# Antibody variants against a Flavobacterium HTH-like domain-containing protein

The target, an HTH-like domain-containing protein from Flavobacterium: MSIAELGVILSDMYNNSPKEDAALMIRLFGIRYAAEIKKDNYSNEEIMKASGISNLYLNELSKGLKLSEYVSPKQL

The starting antibody Fv, numbered sequentially along each chain: VH: QVQLQQSGPRLVRPSQTLSLTCAISGDSINTIRHLWSWIRQSPSRGLEWLGRTSSRPTISNDYAVSVKSRITVNPDTSRNQFTLQLNSVTPEDTALYYCARYDNQVDKFDIWGQGTLVTVSS VL: QSALTQPASVSGSPGQSITISCTGTSSEVKDLEGVSWYQQHPDKAPKVLLYEVSKRASGVSSRFSGSKSGNTASLTISGLQAEDQADYHCSSPLDKKHVVFGGGTKLTVL

All structures and binding effects described here are predicted by computation, and none has been measured.

Design 1. Is the effect on affinity of histidine in place of light Lys96 positive, negative, or null? Prediction: positive. In CDR-L3, the lysine hydrogen-bonds to the backbone of target Tyr14 and Ser17 and packs against Tyr14, Lys19 and Ala22. Histidine keeps all of this, adding contact with target Tyr57 and another hydrogen bond to Ser17. Its flat, polar ring probably suits a site that offers both aromatic neighbours and bonding partners. This design becomes the parent sequence, the basis for further changes.

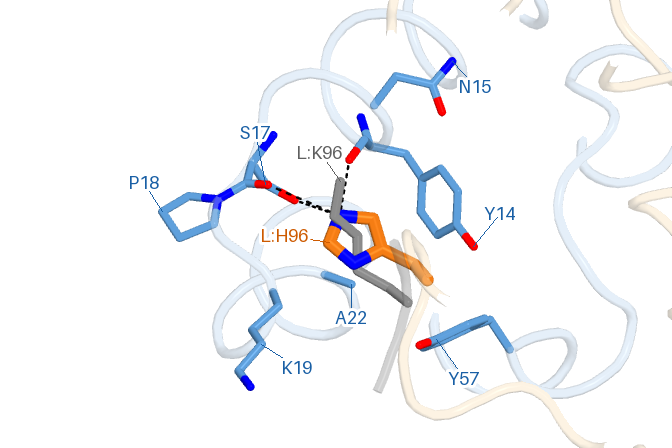
Histidine (orange) in place of light Lys96 (gray), with target residues in blue, including Tyr14, Ser17 and Tyr57. Dashes in these pictures mark polar contacts in a single prediction; the text counts only contacts that most of the models share.

Design 2. Claim: with serine in place of heavy Ile32, the antibody is expected to bind about as well as the parent sequence. True or false? Prediction: false; it binds far worse. The CDR-H1 isoleucine rests against target Val8, Ser11 and Ser51, all in helices. The serine design cannot be placed reliably on the target, so its contacts are unknown, but a small polar group plausibly leaves this patch uncovered. Isoleucine stays.

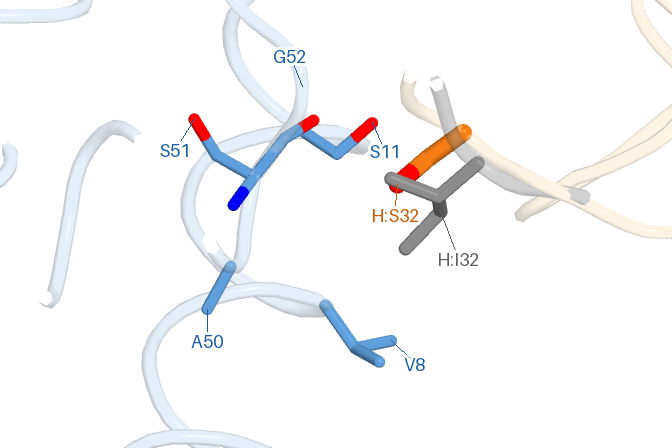
Serine in place of heavy Ile32, with target Val8, Ser11 and Ser51.

Design 3. In the model, does threonine in place of heavy Ser60 tighten or loosen the complex? Prediction: it tightens it. The CDR-H2 serine only grazes target Asn15, whereas threonine grazes both Asn15 and Asn16. Light Lys97 also gains a hydrogen bond to the backbone of target Asn15. The added methyl group may improve the local fit, though such faint contacts explain little. Threonine enters the parent sequence.

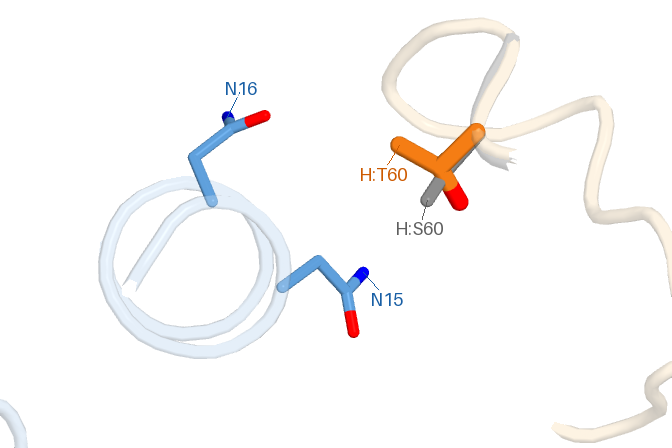
Threonine in place of heavy Ser60, with target Asn15 and Asn16.

Design 4. Does proline in place of light Lys97 have a positive, negative, or null effect on affinity? Prediction: strongly negative. This CDR-L3 lysine hydrogen-bonds to the backbone of target Asn15 and Ser17, and with proline no dependable binding arrangement emerges. Proline cannot donate those bonds, and its ring may also distort the loop beside light His96. Lysine is retained.

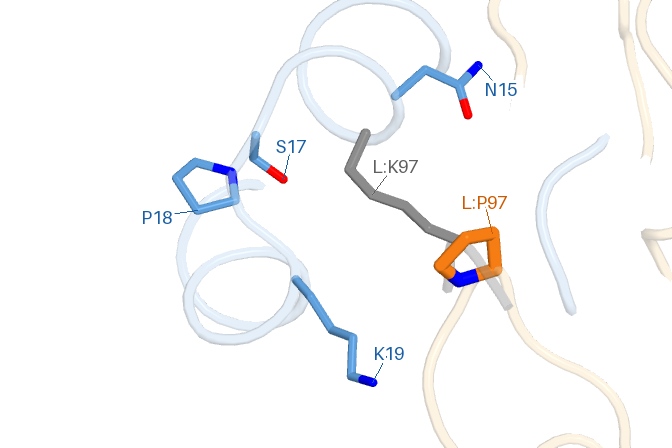
Proline in place of light Lys97, with target Asn15, Ser17 and Lys19.

Design 5. Claim: tryptophan in place of light Asp95 leaves predicted binding about the same. True or false? Prediction: false; binding is much weaker. The CDR-L3 aspartate lies against target Lys19, while tryptophan lies against target Ala23 and Tyr57. Heavy Thr60 and light Lys97 gain some packing, but light His96 loses its hydrogen bonds to target Tyr14 and Ser17. The bulky indole appears to make its contacts at its neighbour's expense, and the change is dropped.

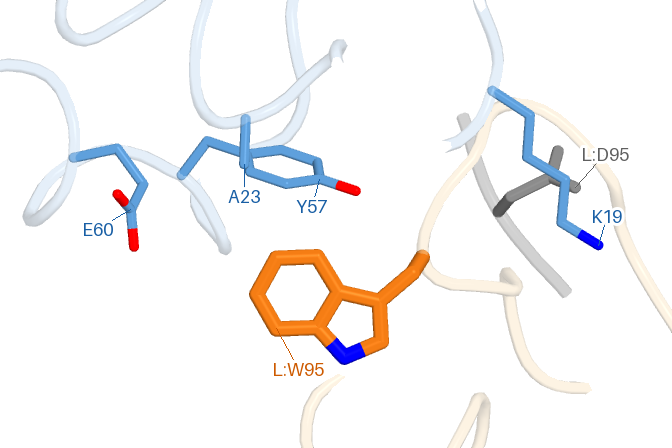
Tryptophan in place of light Asp95, with target Lys19, Ala23 and Tyr57.

Design 6. Does glutamine in place of light Glu28 tighten or loosen the modelled complex? Prediction: neither, to any clear degree. The CDR-L1 glutamate forms a salt bridge with target Lys19, whereas neutral glutamine makes no lasting contact. Light Lys97 gains packing against that same target lysine, which may compensate, or the bridge may simply be worth little. The parent sequence keeps glutamate.

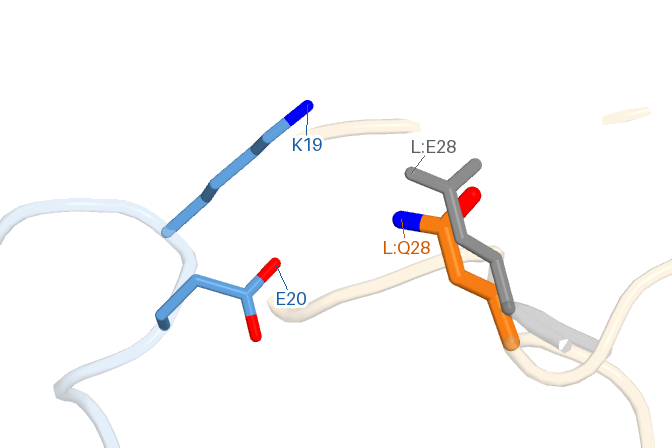
Glutamine in place of light Glu28, with target Lys19 and Glu20.

Design 7. Is the effect on affinity of glutamate in place of light Gly34 positive, negative, or null? Prediction: negative, by a wide margin. Glycine in CDR-L1 just brushes target Leu56, and glutamate packs against it. However, light Glu52 loses its hydrogen bond to target Asn55, light His96 loses contact with target Tyr57, and heavy Gln105 exchanges partners. Added bulk and charge beside a hydrophobic leucine probably unsettle the surrounding fit. Glycine stays.

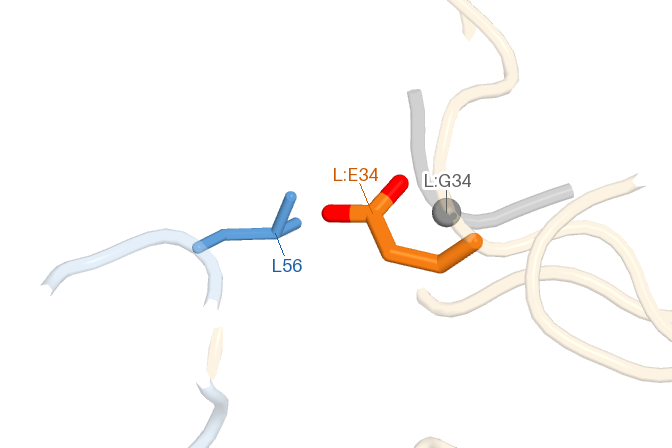
Glutamate in place of light Gly34, with target Leu56.

Design 8. Claim: a design with asparagine in place of heavy Arg56 roughly matches the parent sequence in computed affinity. True or false? Prediction: false; it binds worse. The CDR-H2 arginine hardly meets target Val8. Asparagine hydrogen-bonds to target Asp12, and heavy Thr58 and Ile59 gain contacts too. Yet heavy Pro57 loses its packing against target Ser11 and Asp12, and heavy Asn104 loses its bond to the backbone of target Gly52. These losses seem to outweigh the gains, and the change is set aside.

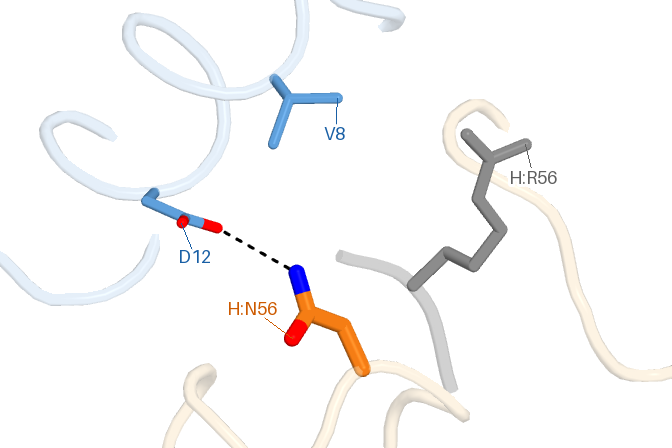
Asparagine in place of heavy Arg56, with target Val8 and Asp12.

Design 9. Do aspartate in place of light Glu28 and lysine in place of light His96 together tighten or loosen the modelled complex? Prediction: they loosen it greatly. The shorter acid loses the salt bridge to target Lys19, although light Asp95 forms one instead. Lysine keeps histidine's hydrogen bonds but gives up packing against target Lys19 and Tyr57. Designs 1 and 6 point to losing histidine as the likelier cause, but aspartate's share is not isolated. Neither change is kept.

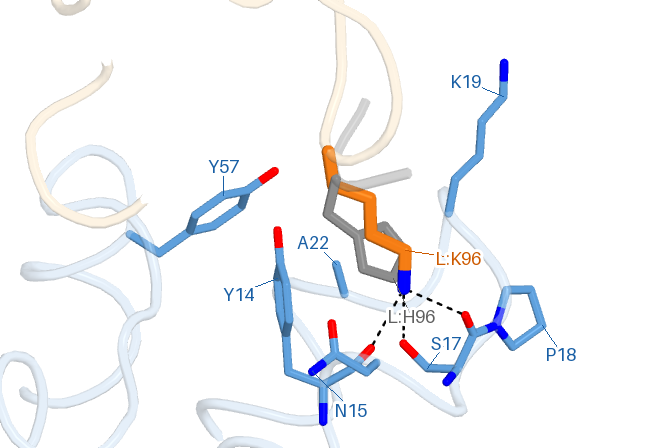
Lysine in place of light His96, with target Tyr14, Ser17, Lys19 and Tyr57.

Design 10. With leucine in place of light Pro93 and lysine in place of light His96, is the effect on affinity positive, negative, or null? Prediction: strongly negative. In the parent sequence, the proline sits against target Leu56 while the histidine engages the site around target Tyr14 and Ser17. The altered antibody yields no trustworthy complex to inspect. Removing proline might relax CDR-L3 and compound the loss of histidine, but the two effects cannot be separated. Both changes are discarded.

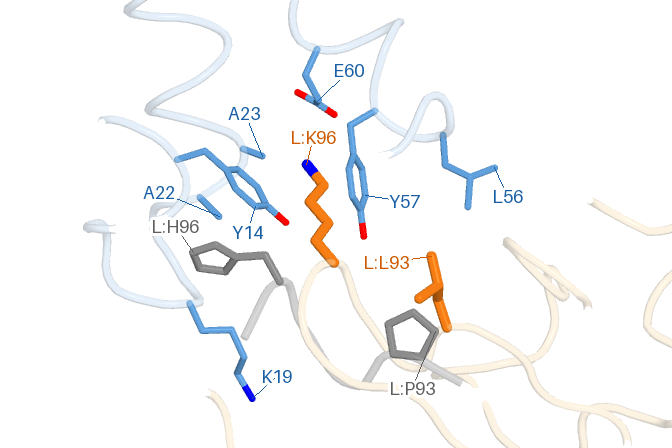
Leucine in place of light Pro93 and lysine in place of light His96, with target Tyr14, Leu56 and Tyr57.

Design 11. Claim: threonine in place of heavy Ile32 makes little difference to predicted binding. True or false? Prediction: false; binding weakens. Isoleucine's packing against target Val8, Ser11 and Ser51 gives way to glancing contacts with Ser11, Ala50, Ser51 and Gly52. Heavy Gln105 gains a bond to the backbone of target Lys49, apparently too little to compensate. Threonine is branched like isoleucine, so this result and design 2 suggest a need for hydrophobic bulk. Isoleucine remains.

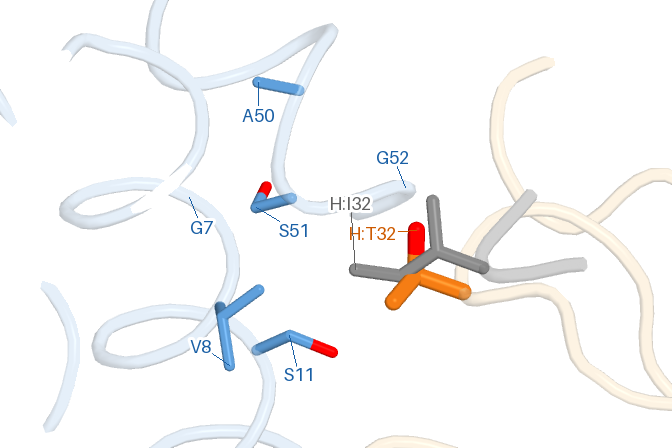
Threonine in place of heavy Ile32, with target Val8, Ser11, Ala50 and Ser51.

Design 12. In the model, do tyrosine in place of heavy Arg56 and serine in place of heavy Thr58 tighten or loosen the complex? Prediction: they tighten it. Tyrosine packs against target Val8, which arginine only skims, and serine turns a marginal contact with target Asp12 into a hydrogen bond. Between them, heavy Pro57 also gains packing against target Val8. CDR-H2 seems to sit better along this helix, though neither change can be credited alone. Both join the parent sequence.

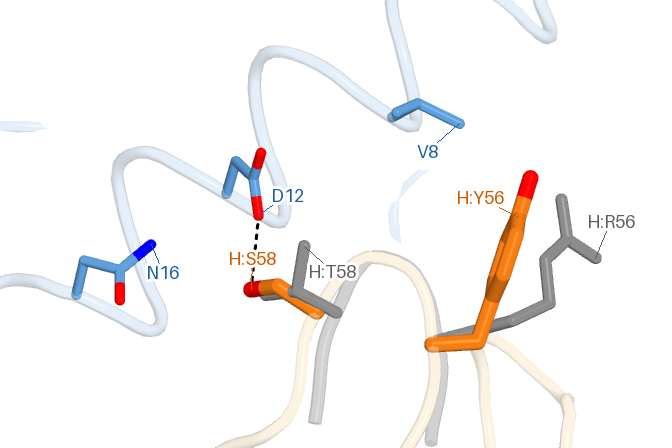
Tyrosine in place of heavy Arg56 and serine in place of heavy Thr58, with target Val8, Asp12 and Asn16.

Design 13. Does leucine in place of heavy Ser54 have a positive, negative, or null effect on affinity? Prediction: positive. The CDR-H2 serine has no persistent contact with the target, whereas leucine packs against target Asn15. The longer side chain probably fills a gap, since even a polar residue offers surface to pack against. Leucine is carried forward in the parent sequence.

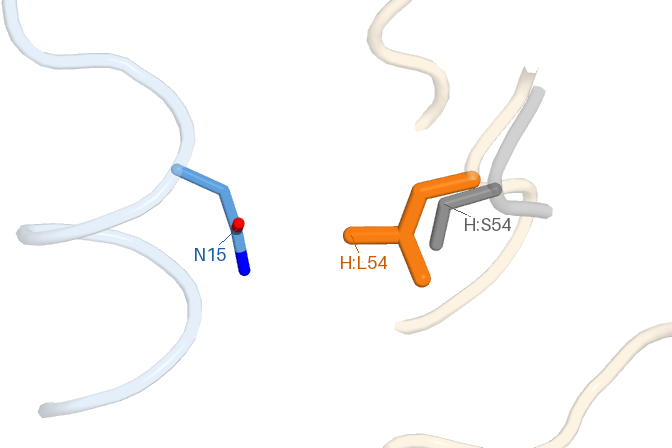
Leucine in place of heavy Ser54, with target Asn15.

Design 14. Claim: with isoleucine in place of heavy Pro57, expected affinity is about that of the parent sequence. True or false? Prediction: false; it is lower. The CDR-H2 proline lies across target Val8, Ser11 and Asp12, but isoleucine retains only Val8. Heavy Ser58 also loses its bond to target Asp12, and heavy Gln105 its packing against target Lys49. Hydrophobicity alone seems unable to replace the compact, rigid ring. Proline stays.

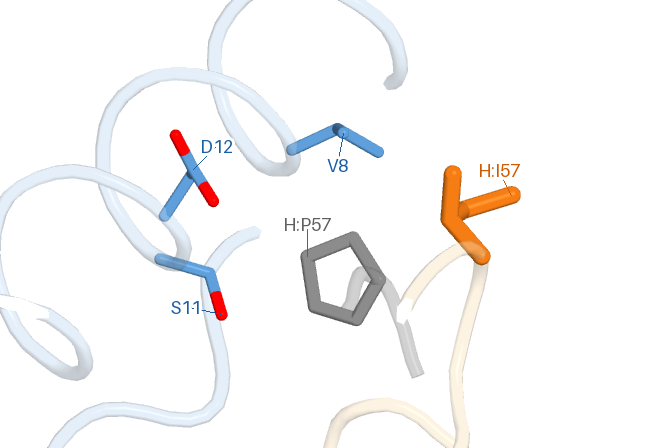
Isoleucine in place of heavy Pro57, with target Val8, Ser11 and Asp12.

Design 15. Does glycine in place of heavy Arg33 tighten or loosen the modelled complex? Prediction: neither; binding is about the same. Both residues make only passing contact with target Gly52, suggesting that this CDR-H1 side chain contributes little. Heavy Thr60 gains a hydrogen bond to target Asn16 without evident net benefit. The parent sequence keeps arginine.

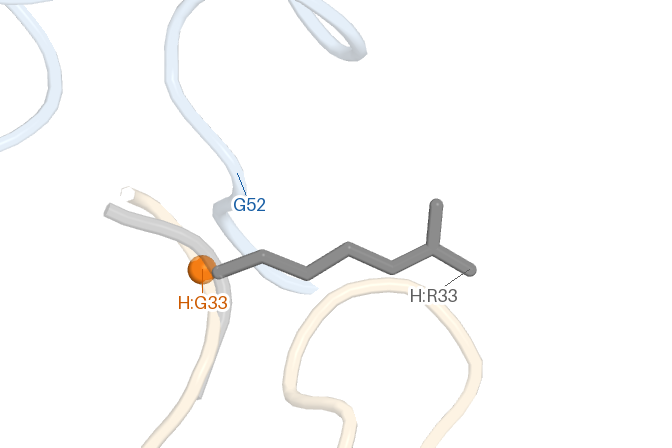
Glycine in place of heavy Arg33, with target Gly52.

Design 16. Is the effect on affinity of threonine in place of heavy Pro57 positive, negative, or null? Prediction: sharply negative. Proline's packing against target Val8, Ser11 and Asp12 shrinks to faint contact with Val8 and Asp12. New hydrogen bonds appear elsewhere, but those from heavy Ser58 to target Asp12 and from light Glu52 to target Asn55 vanish, as does the packing of light His96 against target Tyr14. As in design 14, proline likely shapes the loop as well as touching the helix, and it is retained.

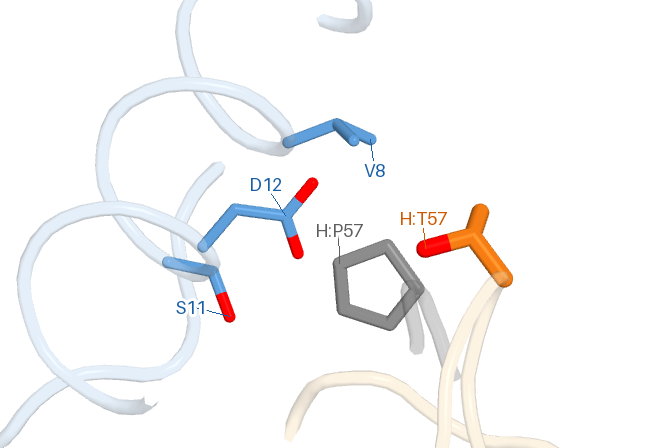
Threonine in place of heavy Pro57, with target Val8, Ser11 and Asp12.

Design 17. Claim: histidine in place of heavy Tyr56 leaves computed binding about equal to that of the parent sequence. True or false? Prediction: false; the design binds worse. Tyrosine now touches target Val8 only lightly, and histidine holds no stable contact. Heavy Asn104 and light Lys97 gain contacts, but light Glu52 loses its bond to target Asn55 and light His96 its packing against target Tyr14. The small local difference does not explain the result well, so a wider shift may be responsible. Tyrosine stays.

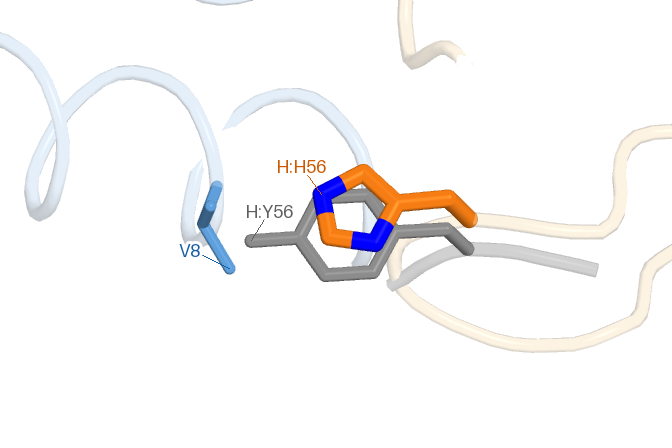
Histidine in place of heavy Tyr56, with target Val8.

The best design overall is design 13, which carries light His96 and heavy Leu54, Tyr56, Ser58 and Thr60, and is predicted to bind far better than the starting antibody.

Its sequence is: VH: QVQLQQSGPRLVRPSQTLSLTCAISGDSINTIRHLWSWIRQSPSRGLEWLGRTLSYPSITNDYAVSVKSRITVNPDTSRNQFTLQLNSVTPEDTALYYCARYDNQVDKFDIWGQGTLVTVSS VL: QSALTQPASVSGSPGQSITISCTGTSSEVKDLEGVSWYQQHPDKAPKVLLYEVSKRASGVSSRFSGSKSGNTASLTISGLQAEDQADYHCSSPLDHKHVVFGGGTKLTVL

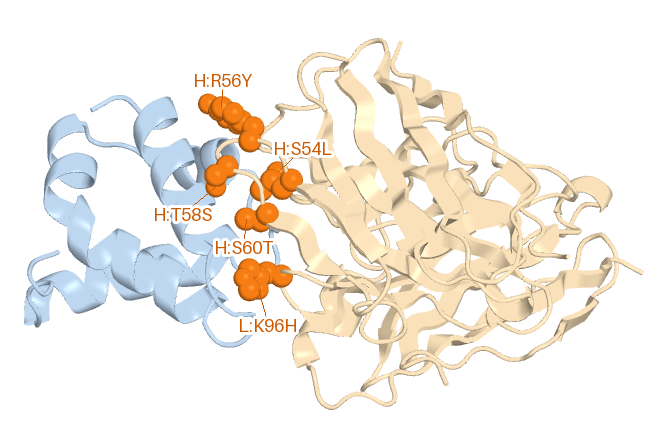
The whole final complex, with the target pale blue, the antibody pale orange and the side chains that differ from the start as orange spheres.

Along the target helix from Val8 to Asn16, the predictions favor close packing supported by small hydroxyl side chains. Heavy position 32 wants isoleucine's hydrophobic bulk, 57 wants proline, 54 benefits from leucine's reach, and 60 prefers threonine to serine. Heavy Tyr56 and Ser58 are favored as a pair. Around target Tyr14 to Ala22, the preferred partners are a ring that both packs and hydrogen-bonds, light His96, and a donor to the target backbone, light Lys97. Heavy Asn104, Gln105 and Asp107 and light Glu52 hydrogen-bond to the target loop from Gly52 to Asn55, though alternatives there are untested.

The predictions argue against small polar residues at heavy 32, asparagine or histidine at heavy 56, and replacing heavy Pro57. In the light chain they disfavor glutamate at 34, tryptophan at 95 and proline at 97. Light Glu28 tolerates glutamine, and heavy Arg33 tolerates glycine. Overall, the favored changes add contact while leaving the neighbouring packing and hydrogen bonds in place.